The binder covered a patch of PadR, a negative transcriptional regulator from Bacillota, where helices lie beside a pair of strands joined by a short loop.

The target sequence, possibly a single domain of the protein, was: MRVLKYAILGLLRKGELSGYDITSYFKEELGQFWSAKHSQIYPELKKLTDEGFITFRTTIQGTKLEKKMYTLTDSGKQELHDWLIRHQPIPETVKDEFMLKAYFISCLSRQEASDLFKDQLQKRQAKLSDLQGSYEKLMASAEPMSFSSPDFGHYLVLTKALEREKNYVSWLESILAMIDKD

The starting design, a 71-residue minibinder, was: MSYEERLEIAKKAVEEVGDIDVDDFEYMDPAYLSDYLYNKGMPEEAAVIIVDLYKEYGLEFIKDLKKLLNQ

Backbone model:
């Protein structure tokens, strides 16, 4: 529930953002890892403002259209930091419906199992290709990636996603070889 | 301009822009809604009408707009 709080505080640590700017991060960089709707984002912004973790100024866009530009307060910076340093347990369960189907594979013919796994492989290869493109874009700079790099957090998330999808593709390929074996 | 005329302008603008969920408006204040419509590419004249209707009529505006859009 309140994990959205810390996502918003984190986005604001580099400077002011409008509500729409914050929403755009959830559609772009944070996308699949952390989705949020306008119906969740504005109430959270209001709550964070009331709690004193963020503040805003109103400005004009175009000739008459208002927008709020949000910034972290010192209290908000401290709240974000306290959350970041807190150690976290691993989740008990990560659901993957495909893996549940795989567990019951004996209910399928060889051809049905092959088709199921081929379809998943194609989808995971497409996802891997998209992630690889994002990685190449991130690494386009001549500067070596390091802890000091402004994009190090993005690098961490993206490389973990790449590792996961590469492993998934490799596993699917190995299982298909077993399924299709004479 | 009458409420009904402004409401029709709002309906047409939402339809033309697309990808707008009017249910989301009730969770926005006028400045957030203004920023949202601007970034959706809505013409400023229509966006101002929508924001003014929301300021003036609140949830009744949202209800009426949803009805016209079948949302």
């Amino acid at each position: 529930m309140r994990v959205l709080k810390y996502a918003i505080l984190g986005l604001l640590r580099k400077g002011e953002l409008s509500g729409y700017d914050i929403t755009s991060y959830f559609k772009e960089e944070l996308g699949q890892f952390w989705s949020a709707k306008h119906s969740q984002i504005y109430p959270e912004l209001k709550k964070l403002t009331d709690e004193g973790f963020i503040t805003f100024r109103t400005t004009i866009q175009g000739t008459k259209l208002e927008k709020k530009m949000y910034t972290l307060t010192d209290s908000g910076k401290q709240e974000l930091h306290d959350w970041l340093i807190r150690h976290q347990p691993i989740p008990e369960t990560v659901k993957d419906e495909f893996m549940l189907k795989a567990y019951f594979i004996s209910c399928l013919s060889r051809q049905e199992a092959s088709d199921l796994f081929k379809d998943q492989l194609q989808k995971r290869q497409a996802k891997l290709s998209d992630l690889q493109g994002s990685y190449e874009k991130l690494m386009a700079s001549a500067e070596p990636m390091s802890f000091s790099s402004p994009d190090f957090g993005h690098y961490l998330v993206l490389t973990k996603a790449l590792e996961r999808e590469k492993n998934y593709v490799s596993w699917l390929e190995s299982i298909l070889a077993m399924i299709d074996k004479d | 301009m009458s409420y009904e005329e402004r409401l029709e302008i709002a309906k047409k603008a939402v339809e033309e822009v697309g990808d707008i969920d009017v249910d989301d408006f009730e969770y926005m204040d006028p400045a957030y809604l203004s920023d949202y419509l601007y970034n959706k590419g809505m013409p400023e004249e229509a966006a101002v009408i929508i924001v003014d209707l929301y300021k003036e009529y609140g949830l009744e505006f949202i209800k009426d707009l949803k009805k016209l859009l079948n949302q």

On the helical side, the target presented G19, Y20, H38, S39, Y42 and P43. On the other side, Q61 led through a loop of G62, T63 and K64 into a strand running from L65 to K68. Every structure and binding effect described here came from a computer model, and none was measured. Each mutant was compared with the working design, meaning the best one up to that point.

## Mutant 1: A31I

The replacement A31I lowered the predicted affinity. Binder A31, in the third helix, had rested against target E66, K67 and K68. Isoleucine offers more nonpolar surface to such long side chains, but its branched shape also needs more room. The model could not place this mutant with confidence, so whether isoleucine itself fitted poorly remained open.

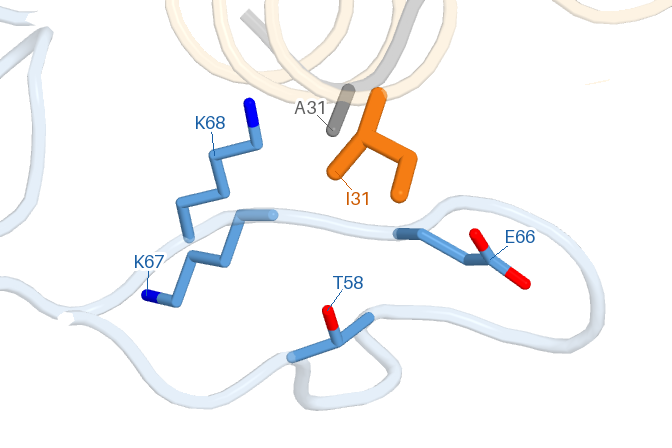
A31I beside target T58, E66, K67 and K68, with the old side chain gray, the new one orange and target residues blue. Each close-up shows one of several predicted models, with close polar atoms joined by dashes; only those that persist from model to model count as bonds in the text.

## Mutant 2: S34W, E44L and A47V

With S34W, E44L and A47V together, predicted affinity fell sharply. Binder S34 had hydrogen bonded to the backbone of target E66. In the binder's fourth helix, E44 had bonded to target T63 and K64, while A47 touched target L65. No reliable pose emerged. Leucine's side chain cannot hydrogen bond and tryptophan is far bulkier than serine, so either could have disturbed this edge of the interface.

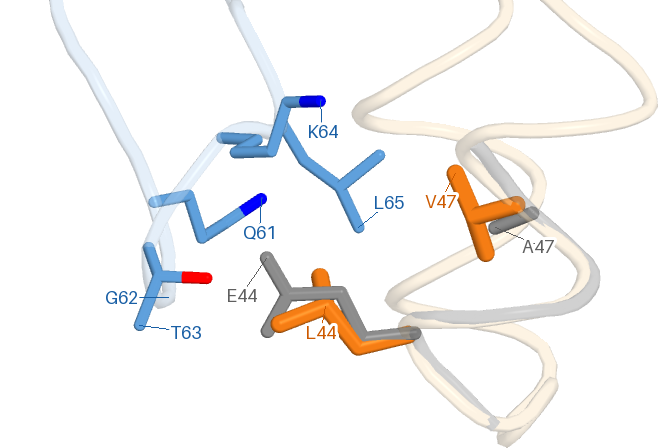
E44L and A47V, overlaid on the earlier pose, near target Q61 through L65.

## Mutant 3: D29N and N39R

Predicted affinity was also much lower for D29N with N39R. Binder D29, in the loop before the third helix, had formed a salt bridge with target K68 and a hydrogen bond with target Y42. Binder N39 had lain against target Y20. Both replacements made the binder more positive, which may have suited this lysine-rich surface poorly, although the uncertain pose could not confirm that.

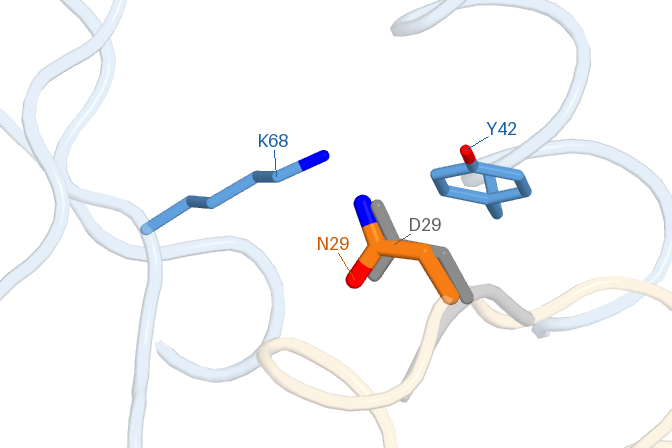
D29N, overlaid on the earlier pose, beside target Y42 and K68.

## Mutant 4: Y27H, A31M and D35I

Combining Y27H, A31M and D35I gave a far lower predicted affinity. Binder Y27, in the second helix, had covered target S39 and P43, and A31 had faced the strand. Binder D35 had hydrogen bonded to target S18, Q61 and the backbone of Y20, linking both sides of the site. An isoleucine side chain could not make those bonds, a plausible cost, but three replacements and no dependable pose left the cause unsettled.

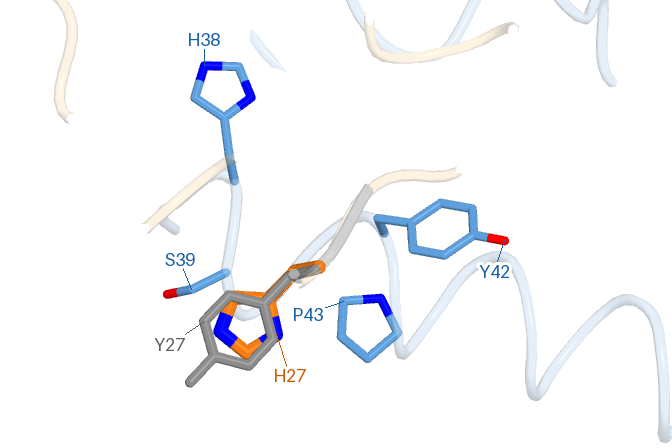
Y27H, overlaid on the earlier pose, near target H38, S39, Y42 and P43.

## Mutant 5: Y38K and N39D

The pair Y38K and N39D produced a steep drop in predicted affinity. Binder Y38 had laid its ring against target Q61 and L65, while its neighbor N39 met target Y20. The model found no convincing arrangement for the mutant. Charged groups are costly to shield from water, and here they may have been poor substitutes for neutral side chains in close contact.

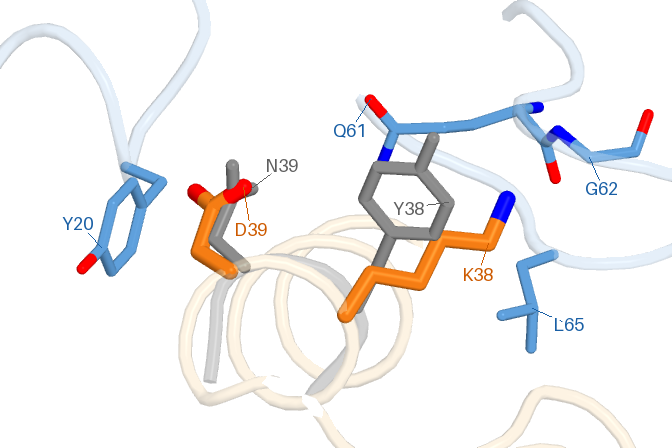
Y38K and N39D, overlaid on the earlier pose, near target Y20, Q61, G62 and L65.

## Mutant 6: M28I and D35Y

For M28I with D35Y, predicted affinity was far below that of the working design. Binder M28 had reached from its loop to target H38, and D35 had sat among polar partners. Tyrosine can hydrogen bond, but it is uncharged and much larger than aspartate. It may not have fitted that space, though the mutant's placement was too uncertain to tell.

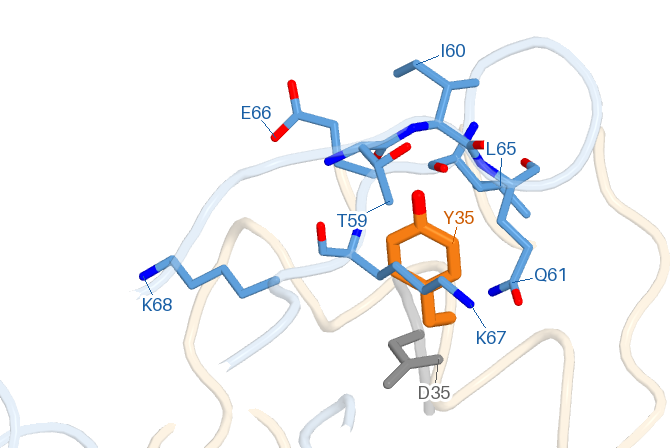
D35Y, overlaid on the earlier pose, near target Q61 and L65 through K68.

## Mutant 7: K40L and E44Y

K40L with E44Y raised the predicted affinity. Binder K40 had been close to target K27, a pairing of like charges, and the leucine removed that charge without making a steady contact of its own. Binder Y44 still lay against target G62 and L65, as the glutamate had. Its backbone partners on the target now included Q61 and L65 as well as T63 and K64.

Nearby, binder D35 lost its bond to target Q61 but gained one to the backbone of G19 and touched Y20. Less repulsion and a closer fit to the loop were both plausible explanations. Both replacements were carried forward in the new working design.

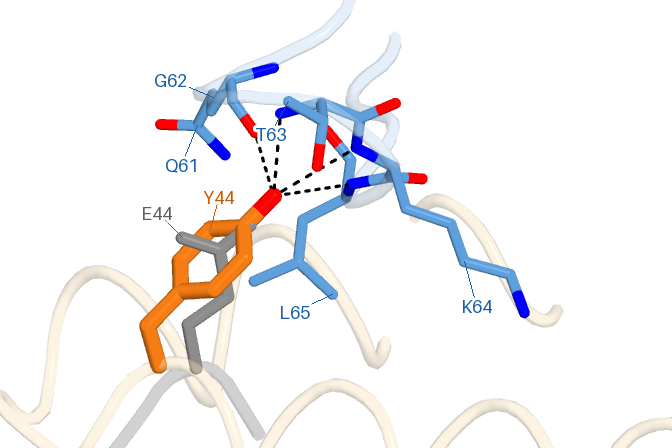
E44Y beside target Q61, G62, T63, K64 and L65.

## Mutant 8: M28L, Y38F and K55T

Predicted affinity dropped a long way with M28L, Y38F and K55T. Binder M28 had touched target H38, binder Y38 had covered target Q61 and L65, and binder K55 had only grazed target E66. The first two replacements were chemically mild, with phenylalanine lacking only tyrosine's hydroxyl. Yet no trustworthy pose remained, and the old contacts did not explain so large a loss.

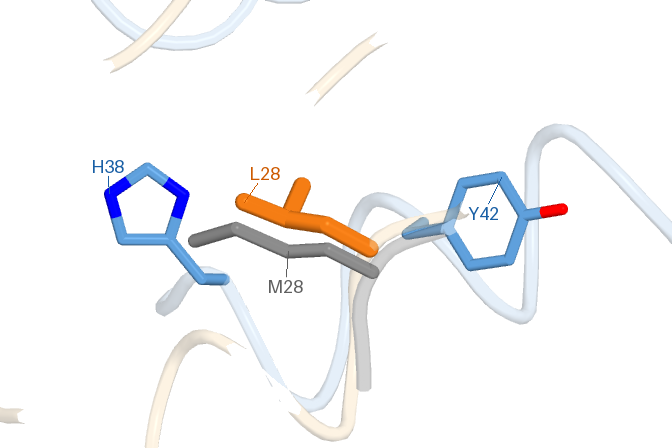
M28L, overlaid on the earlier pose, beside target H38 and Y42.

## Mutant 9: D24W, S34A and D52N

The mutant carrying D24W, S34A and D52N had a much lower predicted affinity. Binder D24 had sat against target H38, S34 had bonded to the backbone of target E66, and D52 had formed a salt bridge with target K64. The replacements removed a hydroxyl and two negative charges while adding a large ring. Any of these could have mattered, and the binder's position was left unresolved.

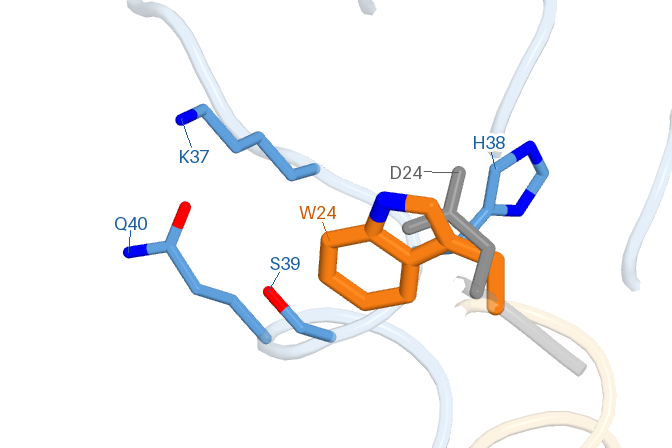
D24W, overlaid on the earlier pose, near target K37, H38, S39 and Q40.

## Mutant 10: N39A

On its own, N39A gave a lower predicted affinity. The alanine still touched target Y20, but contacts shifted elsewhere. Binder Y32 left target L45, binder D35 no longer leaned on target Y20, and binder Y44 traded its bond to the backbone of target Q61 for one to T63. This suggested that asparagine helped seat the surrounding interface in a way that a methyl group could not.

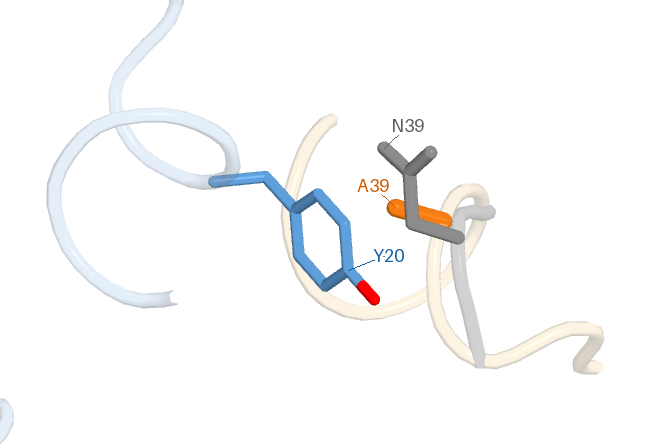
N39A beside target Y20.

## Mutant 11: Y27L and V48A

A large fall in predicted affinity followed Y27L and V48A. Binder Y27 had rested on target S39, while V48, in the fourth helix, had nestled against target K64 and L65. Both replacements were smaller, and they may have loosened opposite ends of the interface. The model gave no firm pose in which to check this.

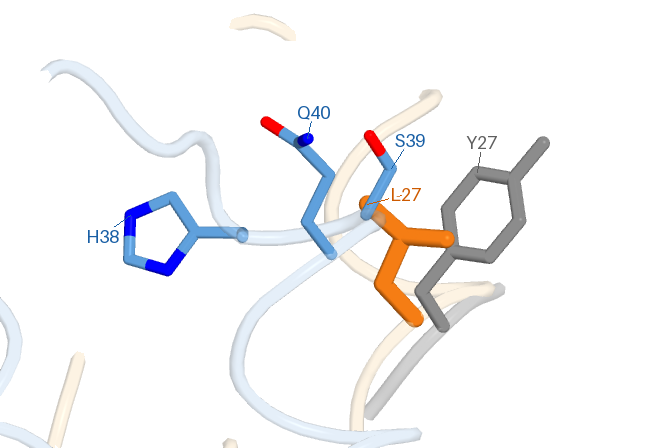
Y27L, overlaid on the earlier pose, near target H38, S39 and Q40.

## Mutant 12: D35E, Y38D and N39V

D35E, Y38D and N39V together left predicted affinity far lower. Binder D35 had bonded to target S18 and the backbone of G19 and Y20. Glutamate kept the charge but extended it by one carbon, possibly too far for those partners. The mutant also lost the ring that met target L65 and the amide beside target Y20. It could not be positioned reliably, and no single replacement could be blamed.

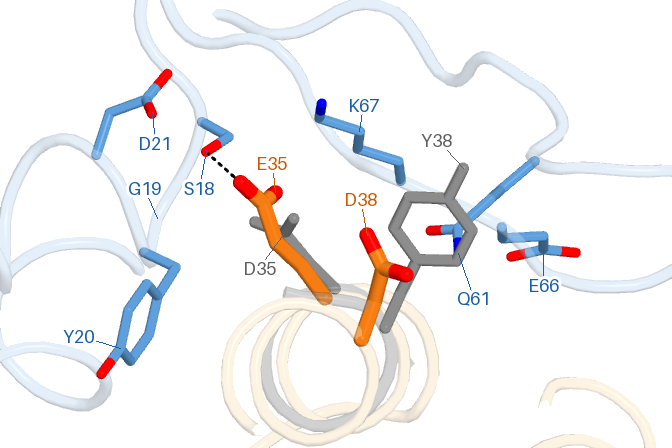
D35E and Y38D near target S18, G19, Y20, Q61 and K67.

## Mutant 13: D24K, D29E and Y44M

With D24K, D29E and Y44M, predicted affinity was greatly reduced. The first reversed the charge beside target H38, and the second lengthened the acid that had paired with target K68. The third removed the tyrosine lying along the target's loop. As with the earlier leucine, methionine's poor hydrogen bonding may have hurt at binder position 44, but the pose was too doubtful to show it.

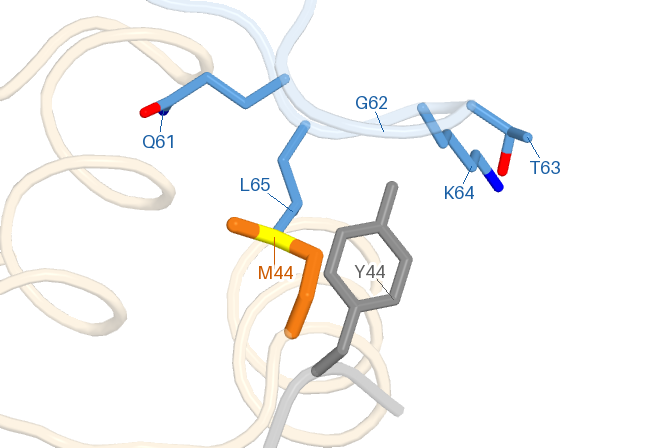
Y44M, overlaid on the earlier pose, near target Q61 through L65.

## Mutant 14: V48A

V48A alone made the predicted affinity much lower. The alanine still reached target K64 but no longer touched L65. One helical turn away, binder Y44 gained a bond to target T63, yet lost contact with G62 and its bonds to the backbone of Q61 and L65. Valine therefore seemed to support the whole grip on the loop. Its loss might also have been enough to explain the result with Y27L and V48A.

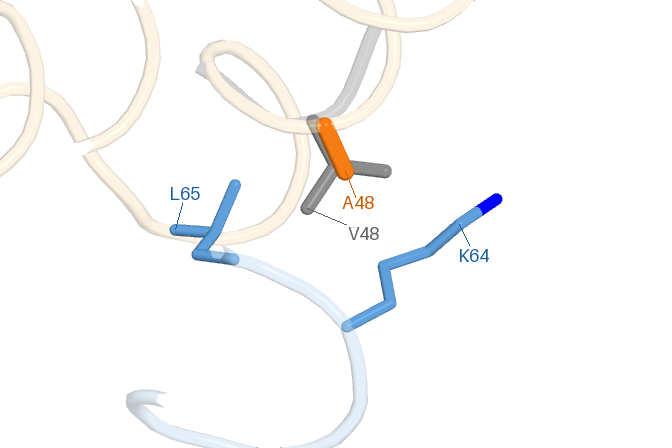
V48A beside target K64 and L65.

## Mutant 15: Y27E, D35E and Y36F

Predicted affinity sank steeply for Y27E, D35E and Y36F. These replaced the ring against target S39 with an acid, lengthened the aspartate beside target G19 and Y20, and removed the hydroxyl from a ring touching target H38. Again there was no credible pose. Every mutant that altered binder D35 had fared badly, which pointed to a need for aspartate, although each had carried other replacements too.

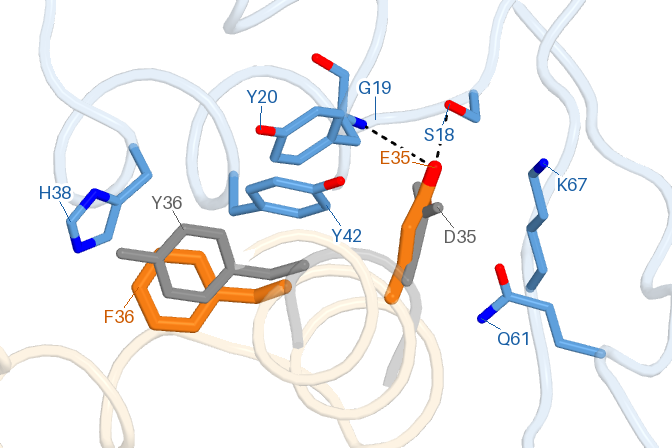
D35E and Y36F near target S18, G19, Y20, H38 and Y42.

## Mutant 16: R6K, P30A and A31I

The combination of R6K, P30A and A31I had a higher predicted affinity. Binder positions 6 and 30 made no lasting target contact before or after, while I31 kept alanine's partners, target E66, K67 and K68. Binder D35 gained a hydrogen bond between its backbone and that of target E66, and binder S34 lost its contact with target L65.

A31I had lowered predicted affinity in the starting design, so its surroundings evidently mattered. Removing the rigid neighboring proline may have let the helix accommodate it, but K40L, E44Y and R6K were also present now. All three new replacements joined the working design.

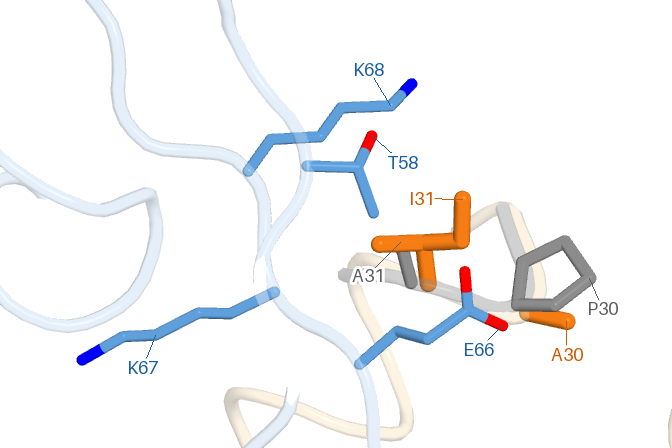
A31I and P30A near target T58, E66, K67 and K68.

## Mutant 17: Y32Q

Predicted affinity rose with Y32Q. Binder Y32, in the third helix, had hydrogen bonded to target T23 and H38 and pressed against Y42 and L45. The slimmer glutamine kept only the Y42 contact and formed a new hydrogen bond with target Y70.

Its neighbors rearranged as well. Binder D24 gained a hydrogen bond to target H38, and binder I31 reached target T58. Binder M28 moved from target H38 to Y42, which binder D29 no longer touched. A flexible polar side chain apparently let these residues settle more favorably, and Y32Q was kept.

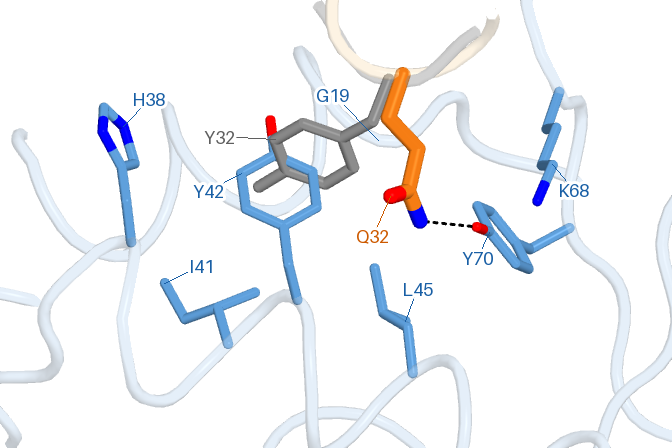
Y32Q among target G19, H38, I41, Y42, L45, K68 and Y70.

## The design and its target

The best design overall carried R6K, P30A, A31I, Y32Q, K40L and E44Y. Its predicted affinity was far higher than that of the starting design, and its interface was modelled with confidence.

Its sequence was: MSYEEKLEIAKKAVEEVGDIDVDDFEYMDAIQLSDYLYNLGMPYEAAVIIVDLYKEYGLEFIKDLKKLLNQ

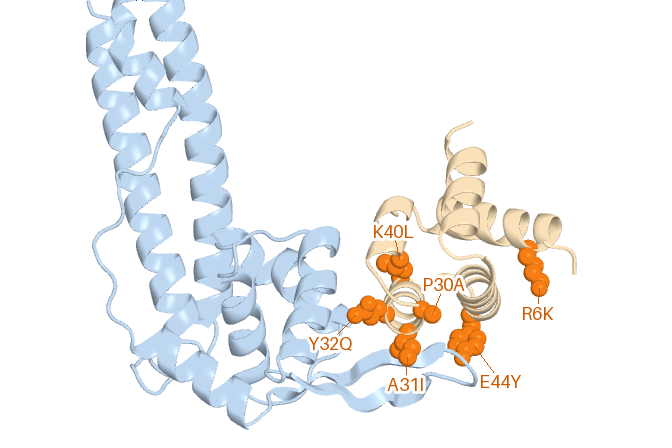
The final complex, with the target pale blue, the binder pale orange and side chains that differ from the start as orange spheres.

The clearest preferences in the predictions came from single replacements. They favored valine over alanine at binder position 48, against target K64 and L65, and asparagine over alanine at 39, beside target Y20. At 32 they favored glutamine over tyrosine, with an amide able to reach target Y70.

On the weaker evidence of combined replacements, the predictions favored tyrosine at binder position 44 along the target's loop and a neutral residue at 40 near target K27. They favored keeping D35 for the backbone of target G19 and Y20, S34 for the backbone of target E66, and D29 opposite target K68. Binder Y38 over target Q61 and L65 also seemed worth retaining, as did D24, Y27, M28 and Y36 on the target's helical side. Isoleucine at 31 suited the strand only in the later setting, which included alanine at 30.

Overall, the predictions argued against shrinking the side chains that met target L65 and Y20, swapping out hydrogen bonding partners of the target's exposed backbone, and adding positive charge near its lysines.